# Minibinder designs against a GIY-YIG nuclease family protein

The target was a GIY-YIG nuclease family protein from Gammaproteobacteria.

Target sequence: MTRRKANQYFHVYILVSQSAESVVKVGKANNLSRTRSLARMGYAGRHDWSHIASFPMNSNHEALALESLVIAKLSNQGYKLPRMSWTNLINGKPSYADECFSCSAEHAITVANEMASLIEQHI

Starting binder sequence: MSEKKIYKREIKEVDVYDKNGNFLKRVRAEIDVISTSEEIANELFDAIIKLASIVGEPVRFEVTLSDDGDIDIRRLK

The predicted pose of the binder on its target:
């Protein structure tokens, strides 16, 4: 039973904001502190980001591939939200959000599982 | 309804790294994308470049976005 190891810090994550319109964010990071930072910053004008799912990958390149495939599929399904401008409440600077989707968190998780399987088939 | 598909082909030099992040070599990847928009095609290219880096040898990939919205990846010989 060989396996290995421990590149457990390469994750694709799914966050959800449950304001009046549910919004999903897909991203890559290693920890829950990113979720709390995004909520404190007011990412995309929202303060209620919750970490819903994490997809650990064996390498940075696998995590980036998974992120890109999920974004591509959700975008093709018509869920990608337009680029949003927002003000970072921690530093007061304007910023943009490009990785937000109007689908449910459950759908985003389904797509992420599908794309992870697709990656596995080709490596 | 007939799909307005975009066909794009790129040939990329792709860096290959080991699991510790050390550079190993550079390989040629030929990538054909059939997609519904430029933006989606760019995301598919980014994904496949990363897959090519993992494969670690010269590759040709064809990536098709089907009418049903499925992503099909085919590694050609």
């Amino acid at each position: 039973m060989t396996r290995r190891k421990a590149n457990q810090y390469f994750h694709v994550y799914i966050l959800v904001s449950q304001s009046a319109e549910s919004v999903v964010k897909v991203g890559k990071a290693n920890n829950l502190s990113r979720t709390r930072s995004l909520a404190r910053m007011g990412y995309a004008g929202r303060h209620d980001w919750s970490h819903i799912a994490s997809f650990p990958m064996n390498s940075n390149h696998e995590a980036l591939a998974l992120e890109s495939l999920v974004i591509a599929k959700l975008s093709n399904q018509g869920y990608k939200l337009p680029r949003m401008s927002w003000t970072n409440l921690i530093n007061g600077k304007p910023s943009y959000a490009d990785e937000c989707f109007s689908c449910s968190a459950e759908h985003a998780i389904t797509v992420a599982n599908e794309m992870a399987s697709l990656i596995e088939q080709h490596i | 309804m007939s799909e307005k598909k975009i066909y794009k082909r790129e040939i990329k030099e792709v860096d290959v790294y080991d699991k510790n992040g050390n550079f190993l070599k550079r390989v040629r990847a030929e990538i054909d994308v059939i997609s519904t928009s430029e933006e989606i095609a760019n995301e598919l290219f980014d994904a496949i470049i990363k897959l090519a880096s993992i494969v670690g040898e010269p590759v040709r990939f064809e990536v098709t976005l089907s009418d049903d919205g499925d992503i099909d990846i085919r590694r050609l010989k």

All structures and effects described here were predicted by computer and judged at the binding interface, and none was measured.

## I71V

The first design shortened I71, on the binder's fourth strand, which lay against target residues L69, K73 and L118. It was predicted to bind worse than the starting design, which remained the parent sequence, the best so far and the base for the next swap. V71 kept target K73 and reached M115 but left both leucines, and binder S53 lost target H61. Valine is one carbon shorter than isoleucine and probably filled this hydrophobic patch less well.

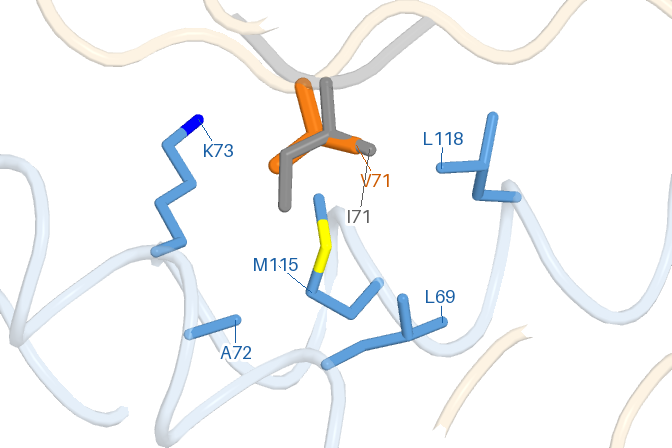
I71V beside target L69, K73, M115 and L118, with the old side chain in gray, the new one in orange and target residues in blue. Here and below, any dashes link polar atoms that lie close in one sampled model; a bond that most other predictions lack is treated as absent in the text.

## E39Q

E39, in the binder's first helix, formed a salt bridge with target K80. With glutamine there, computed binding went down, and the swap was dropped. Q39 held no lasting contact, and binder T36, E43 and L51 each lost one too. Glutamine has glutamate's shape without its charge, which suggests that attraction to the lysine helped anchor this end of the helix.

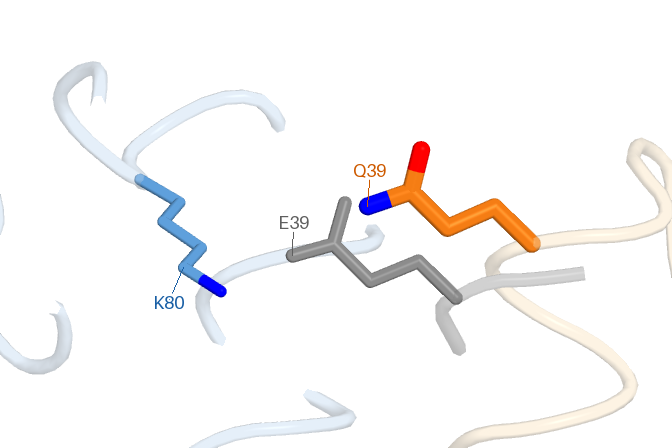
E39Q with target K80.

## L44N and K50R

Both swaps fell in the binder's first helix, where L44 touched target A72 and K50 lay across target H61, L64 and A65. The design ranked far worse and was set aside. The model could not place it confidently on the target. Asparagine put a polar amide at a nonpolar contact and arginine added a broad charged tip, so either could have been responsible.

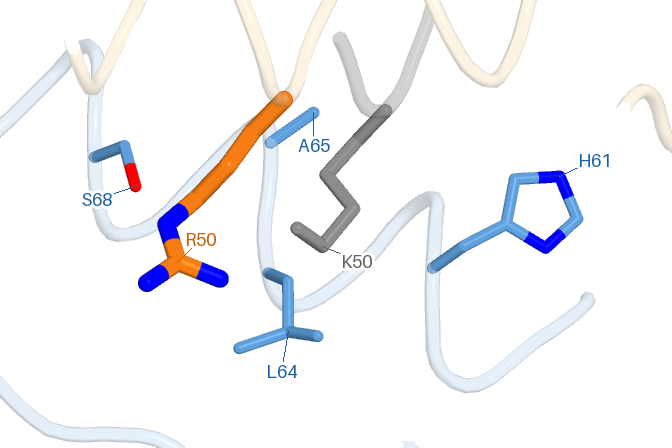
K50R with target H61, L64, A65 and S68.

## I54F

Further along that helix, binder I54 nestled against target H61, E62 and I123. Phenylalanine made the design far less likely to bind, by the model, and was not kept. No reliable bound arrangement emerged. The rigid ring may have been too large for the space that isoleucine occupied.

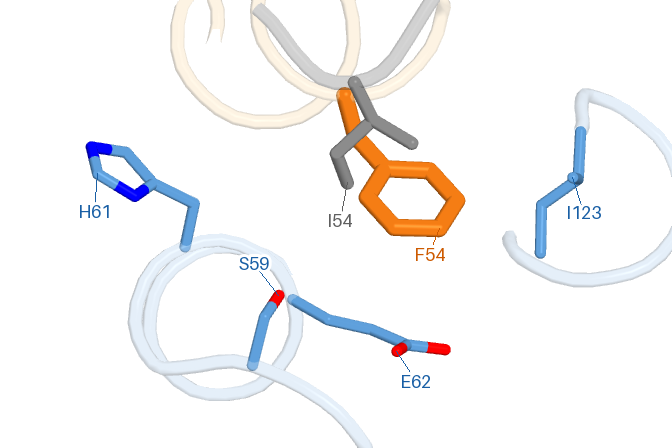
I54F among target S59, H61, E62 and I123.

## T36I

T36, in a binder loop, made a hydrogen bond to target N76. Computed binding fell sharply with isoleucine, so threonine stayed. The binder's position on the target became uncertain. Isoleucine branches like threonine but lacks its hydroxyl, and the loss of that polar group may have unsettled the loop.

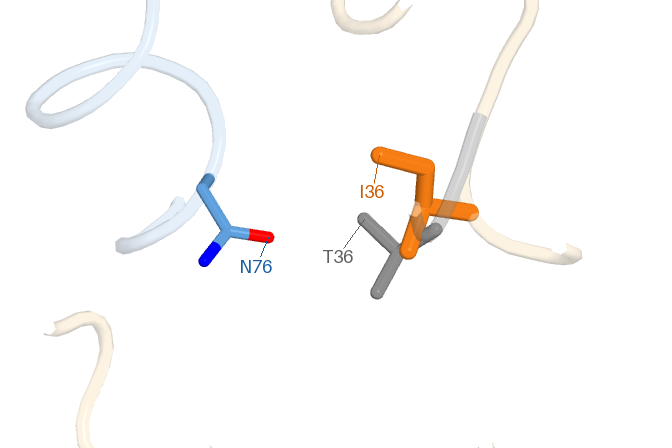
T36I with target N76.

## I73F

I73, on the binder's fourth strand, rested on target L118 and H122, and its backbone made a hydrogen bond to H122. The phenylalanine design ranked worse and was discarded. It gave no dependable model of the complex. A side-chain swap leaves the backbone groups intact, but a larger side chain could have pushed the strand away from its partner.

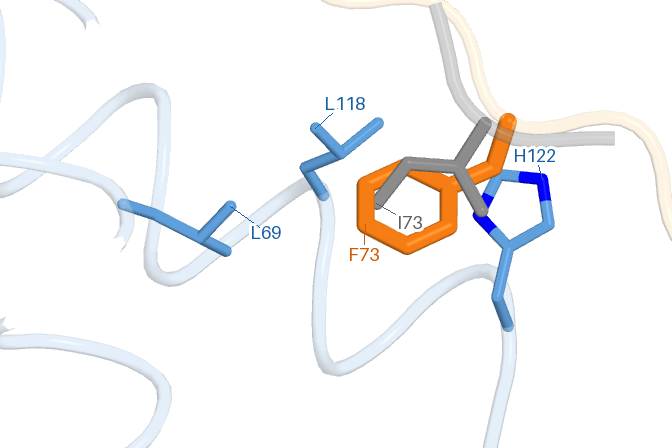
I73F with target L69, L118 and H122.

## K50F and L51M

This design changed two neighbors in the binder's first helix: K50, which touched target H61, L64 and A65, and L51, which touched target A65 and I119. It was predicted to bind far worse, and neither swap went forward. With no trustworthy pose, their effects could not be separated. Phenylalanine removed a polar tip, while methionine replaced a branched side chain with a more flexible one.

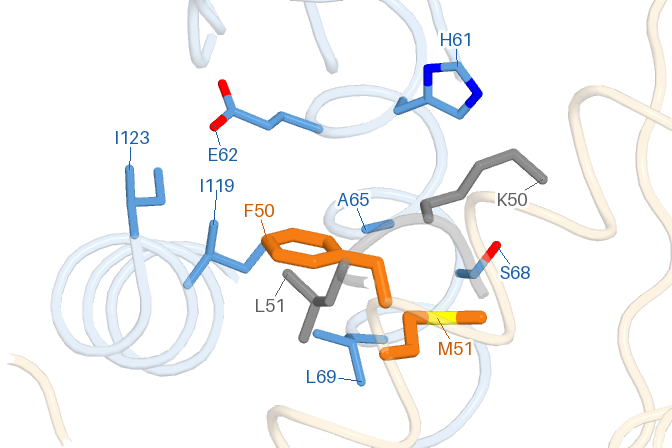
K50F and L51M near target H61, A65, L69 and I119.

## I54V and I73E

Two binder isoleucines changed together, I54 against target H61, E62 and I123, and I73 against target L118 and H122. The design ranked far below the parent sequence and was dropped. The model did not settle on a binding mode. Valine may have left a gap, and glutamate would have set a charge against a leucine, but neither swap was tried alone.

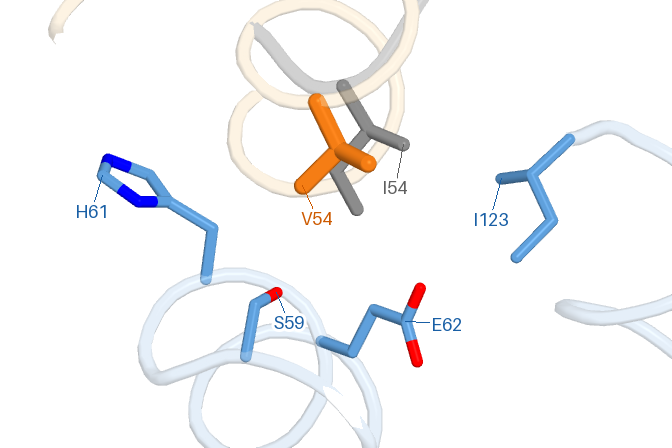
I54V laid onto the parent sequence's pose, with target S59, H61, E62 and I123.

## I71W

Binder I71, in contact with target L69, K73 and L118, now became tryptophan. Computed binding was about the same, and the parent sequence was retained.

The binder shifted on the target. W71 lay against target A72, K73, N76 and M115, with a backbone hydrogen bond to K73. Binder E43 took over the salt bridge to target K80 from E39, binder K50 reached target S68, and the backbone of binder G69 bonded to target N76. Meanwhile binder T36 lost its bond to N76, and binder I40 left target S75. The gains and losses apparently balanced: tryptophan, like valine, gave up the two leucines, but was large enough to find other partners.

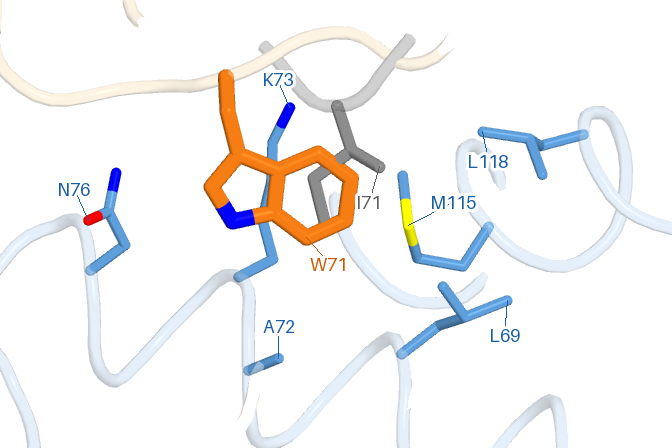
I71W with target L69, A72, K73, N76, M115 and L118.

## L51V

L51, in the binder's first helix, reached target A65 and I119. With valine, the design was much less likely to bind, by the model, and the swap was rejected. No convincing complex was predicted. Valine is shorter than leucine and less comfortable in a helix, and either property could have weakened this hydrophobic contact.

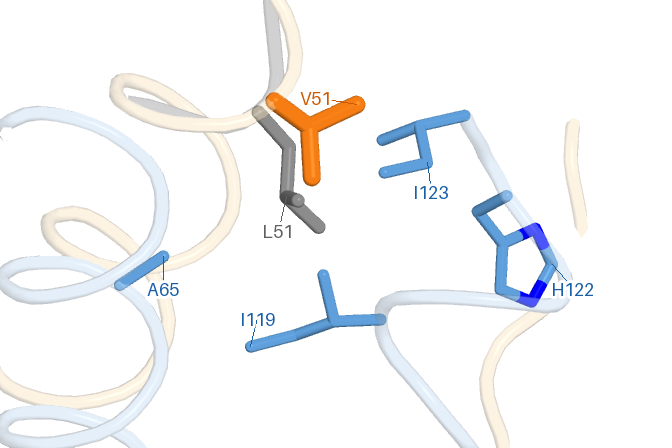
L51V laid onto the parent sequence's pose, near target A65, I119, H122 and I123.

## E43S

E43, also in the first helix, leaned on target I71 and A72. Serine was predicted to bind worse and was not carried forward. S43 only grazed target A72, while binder K50 and S53 lost target H61 and binder L51 lost target A65. Glutamate had probably been covering a nonpolar surface with its carbon chain, which serine was too short to do.

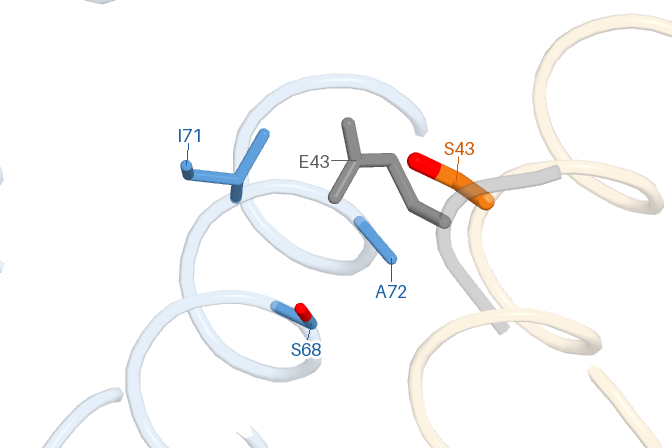
E43S with target S68, I71 and A72.

## A47K

Binder A47 sat midway along the first helix, against target L69. Lysine sent computed binding steeply down, so alanine stayed. The model found no secure placement for the binder. Where alanine makes contact, two helices are usually very close, and there was probably no room for a long, charged side chain.

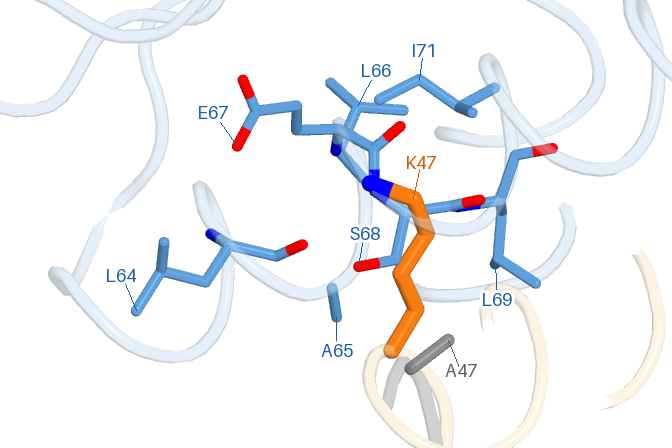
A47K laid onto the parent sequence's pose, near target A65, S68 and L69.

## S53A

S53, in the binder's first helix, touched target H61. The alanine design ranked better and became the parent sequence. A53 still touched H61, whereas binder Y17 no longer did, so the contacts did not explain the gain. Alanine favors helices more than serine does and may have steadied this stretch.

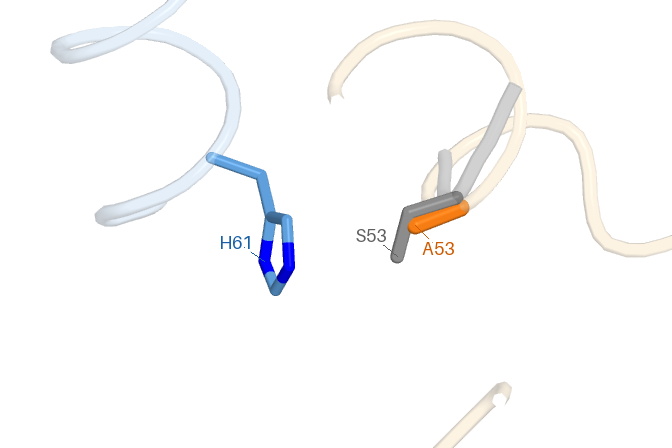
S53A with target H61.

## K50T

Binder K50, which spanned target H61, L64 and A65, was swapped on its own for threonine. The design was predicted to bind far worse than the new parent sequence and was abandoned. Its placement was too uncertain for contacts to be read. Threonine was probably too short to cover the three residues, and its branching next to the backbone suits helices poorly.

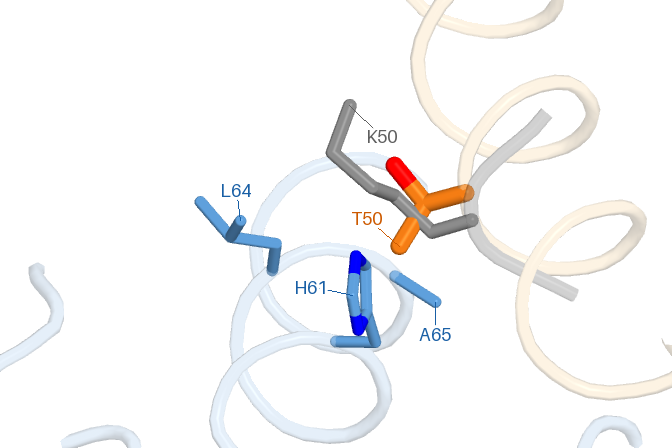
K50T with target H61, L64 and A65.

## E43L and D46N

In the binder's first helix, E43 lay on target I71 and A72, while D46 only brushed target S68. With leucine and asparagine in their places, computed binding went up, and both swaps joined the parent sequence.

L43 kept target I71 and A72 and added S68, while N46 had no consistent partner. A sizeable nonpolar side chain plausibly suited this surface, which would also fit the loss with serine. The swaps came together, however, and each removed a negative charge, so the gain could not be assigned to either.

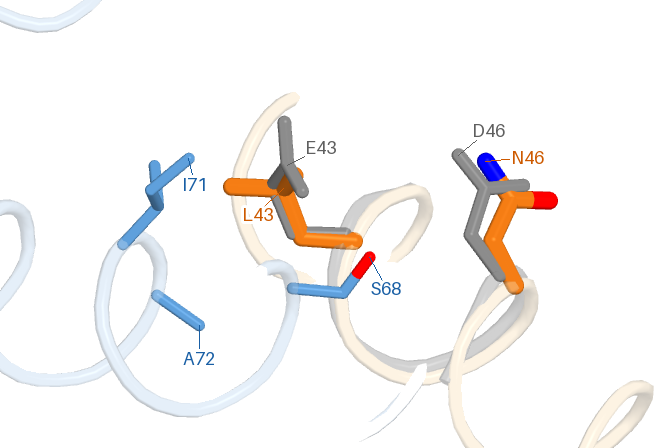
E43L and D46N with target S68, I71 and A72.

## K19R

K19, in a binder loop, had no regular contact with the target. The arginine design ranked about level with the parent sequence and was not adopted. R19 found no steady partner either, so trading one positive side chain for another here seemed to matter little.

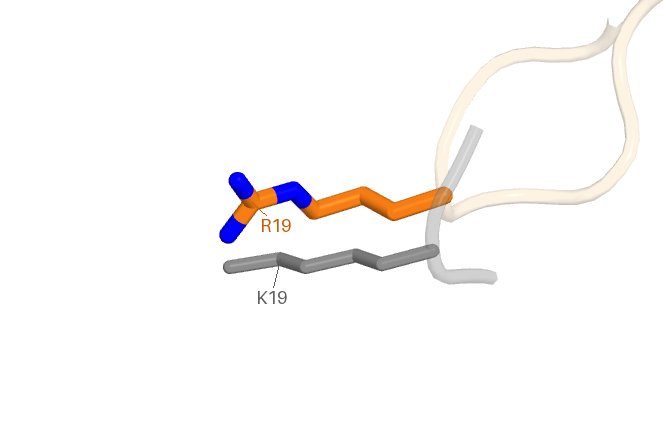
K19R, with no target residue near enough to be drawn.

## I40V and R74A

Binder I40, in the first helix, lay against target S75 and N76, and binder R74, on the fourth strand, skimmed target H122. This design was less likely to bind, by the model, and both swaps were dropped. V40 made only glancing contact with target A72, S75 and N76, and A74 had no lasting contact. Binder I71 also lost target L69. Shortening both side chains probably loosened the fit, though the share of each was unknown.

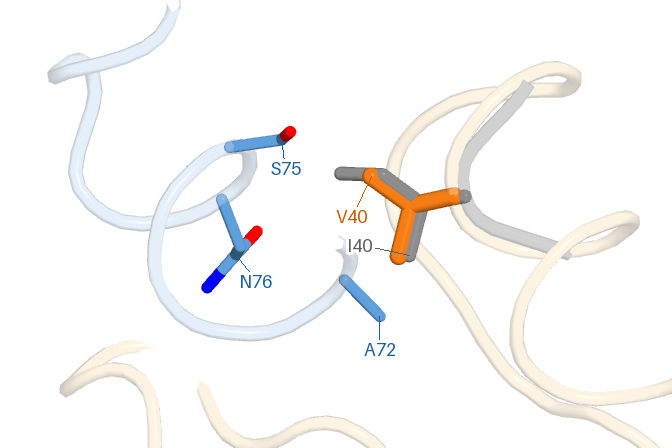
I40V with target A72, S75 and N76.

## L44Y and F61Y

Tyrosine replaced both L44, which touched target A72 from the binder's first helix, and F61, which barely reached target H122 from the third strand. The design ranked far worse, leaving the parent sequence unchanged.

Y44 spread over target A72, K73 and N76, and Y61 remained a marginal contact. Binder A47 gained target S68, and binder K50 made a hydrogen bond to it. However, binder L43 lost target I71, A47 lost target A65, and K50 lost target H61. The larger ring at 44 may have nudged the helix out of place, although an effect of F61Y could not be excluded.

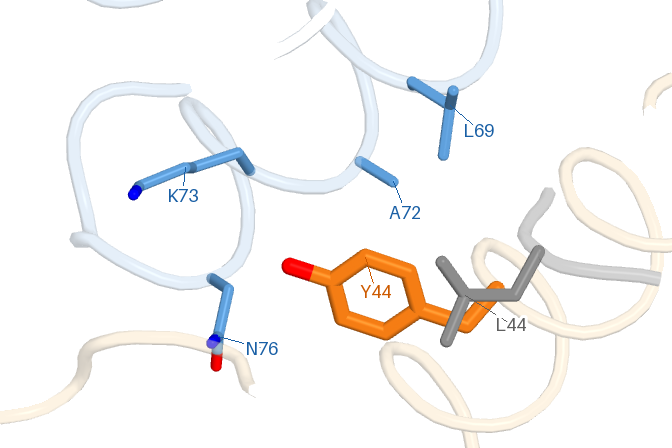
L44Y with target L69, A72, K73 and N76.

## K50H

Binder K50, lying across target H61, L64 and A65, was swapped for histidine. The design was predicted to bind better, and the swap was kept. H50 preserved all three contacts and added a hydrogen bond to target H61. Its compact polar ring probably offered both coverage and a well-placed bonding group. Threonine lacked that reach, phenylalanine lacked the polar atoms, and arginine was longer and charged, though those last two were only tried alongside other swaps.

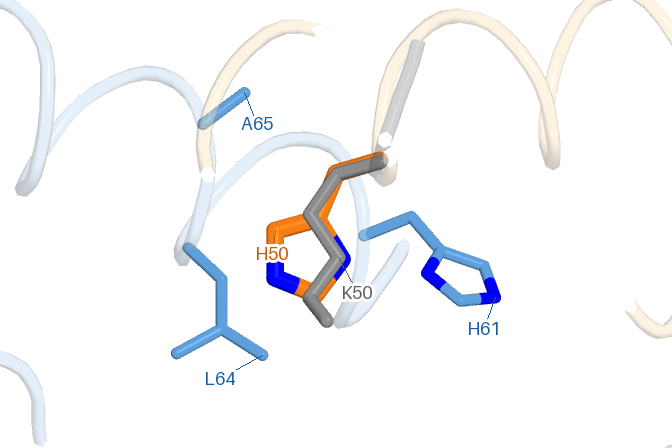
K50H with target H61, L64 and A65.

## The resulting sequence

The best design overall carried E43L, D46N, K50H and S53A, all in the binder's first helix. It ranked far better than the start, and its interface was predicted with confidence. The modelled complex also showed a hydrogen bond from the backbone of binder K19 to target R4.

Final binder sequence: MSEKKIYKREIKEVDVYDKNGNFLKRVRAEIDVISTSEEIANLLFNAIIHLAAIVGEPVRFEVTLSDDGDIDIRRLK

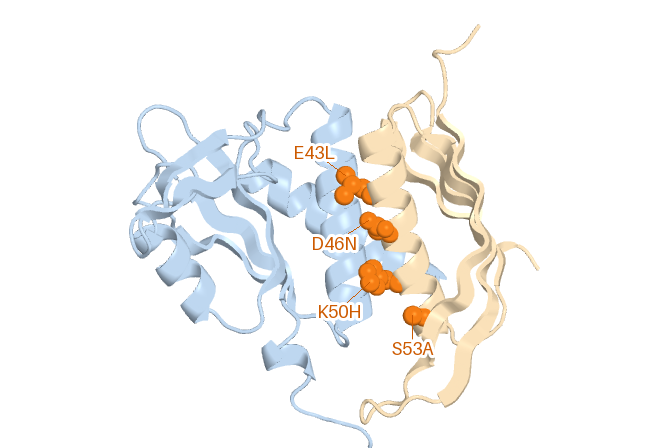
The whole final complex, with the target in pale blue, the binder in pale orange and the side chains that differ from the start as orange spheres.

## What the predictions favored against this target

The predictions favored a binder helix fitted closely along the target helix running from H61 to N76. At one end, binder position 39 needed a negative charge for target K80, and loop position 36 did better with threonine than with isoleucine. The middle was mostly nonpolar, with binder I40, L43 and L44 covering target S68, I71, A72, S75 and N76, and a small alanine at 47 facing target A65 and L69. At the other end, binder H50, A53 and I54 surrounded target H61, with histidine supplying a hydrogen bond, while binder L51 reached target I119.

The binder's strands supplied the rest. Isoleucines at 71 and 73 covered target L69, L118 and H122, and tryptophan at 71 was tolerated in a shifted pose. Binder D70 paired with target K73, and binder L65 touched target N76, though neither position was varied.

The predictions argued against shortening the side chains at binder positions 43, 50, 51 and 71, putting phenylalanine at 54 or 73, placing lysine at 47, or neutralizing 39. Paired swaps gave weaker grounds for avoiding valine at 40 or 54, asparagine or tyrosine at 44, and a charge at 73. Overall, the model preferred medium-sized aliphatic side chains on the nonpolar patches, alanine where the helices came close, and polar groups where the target offered a partner.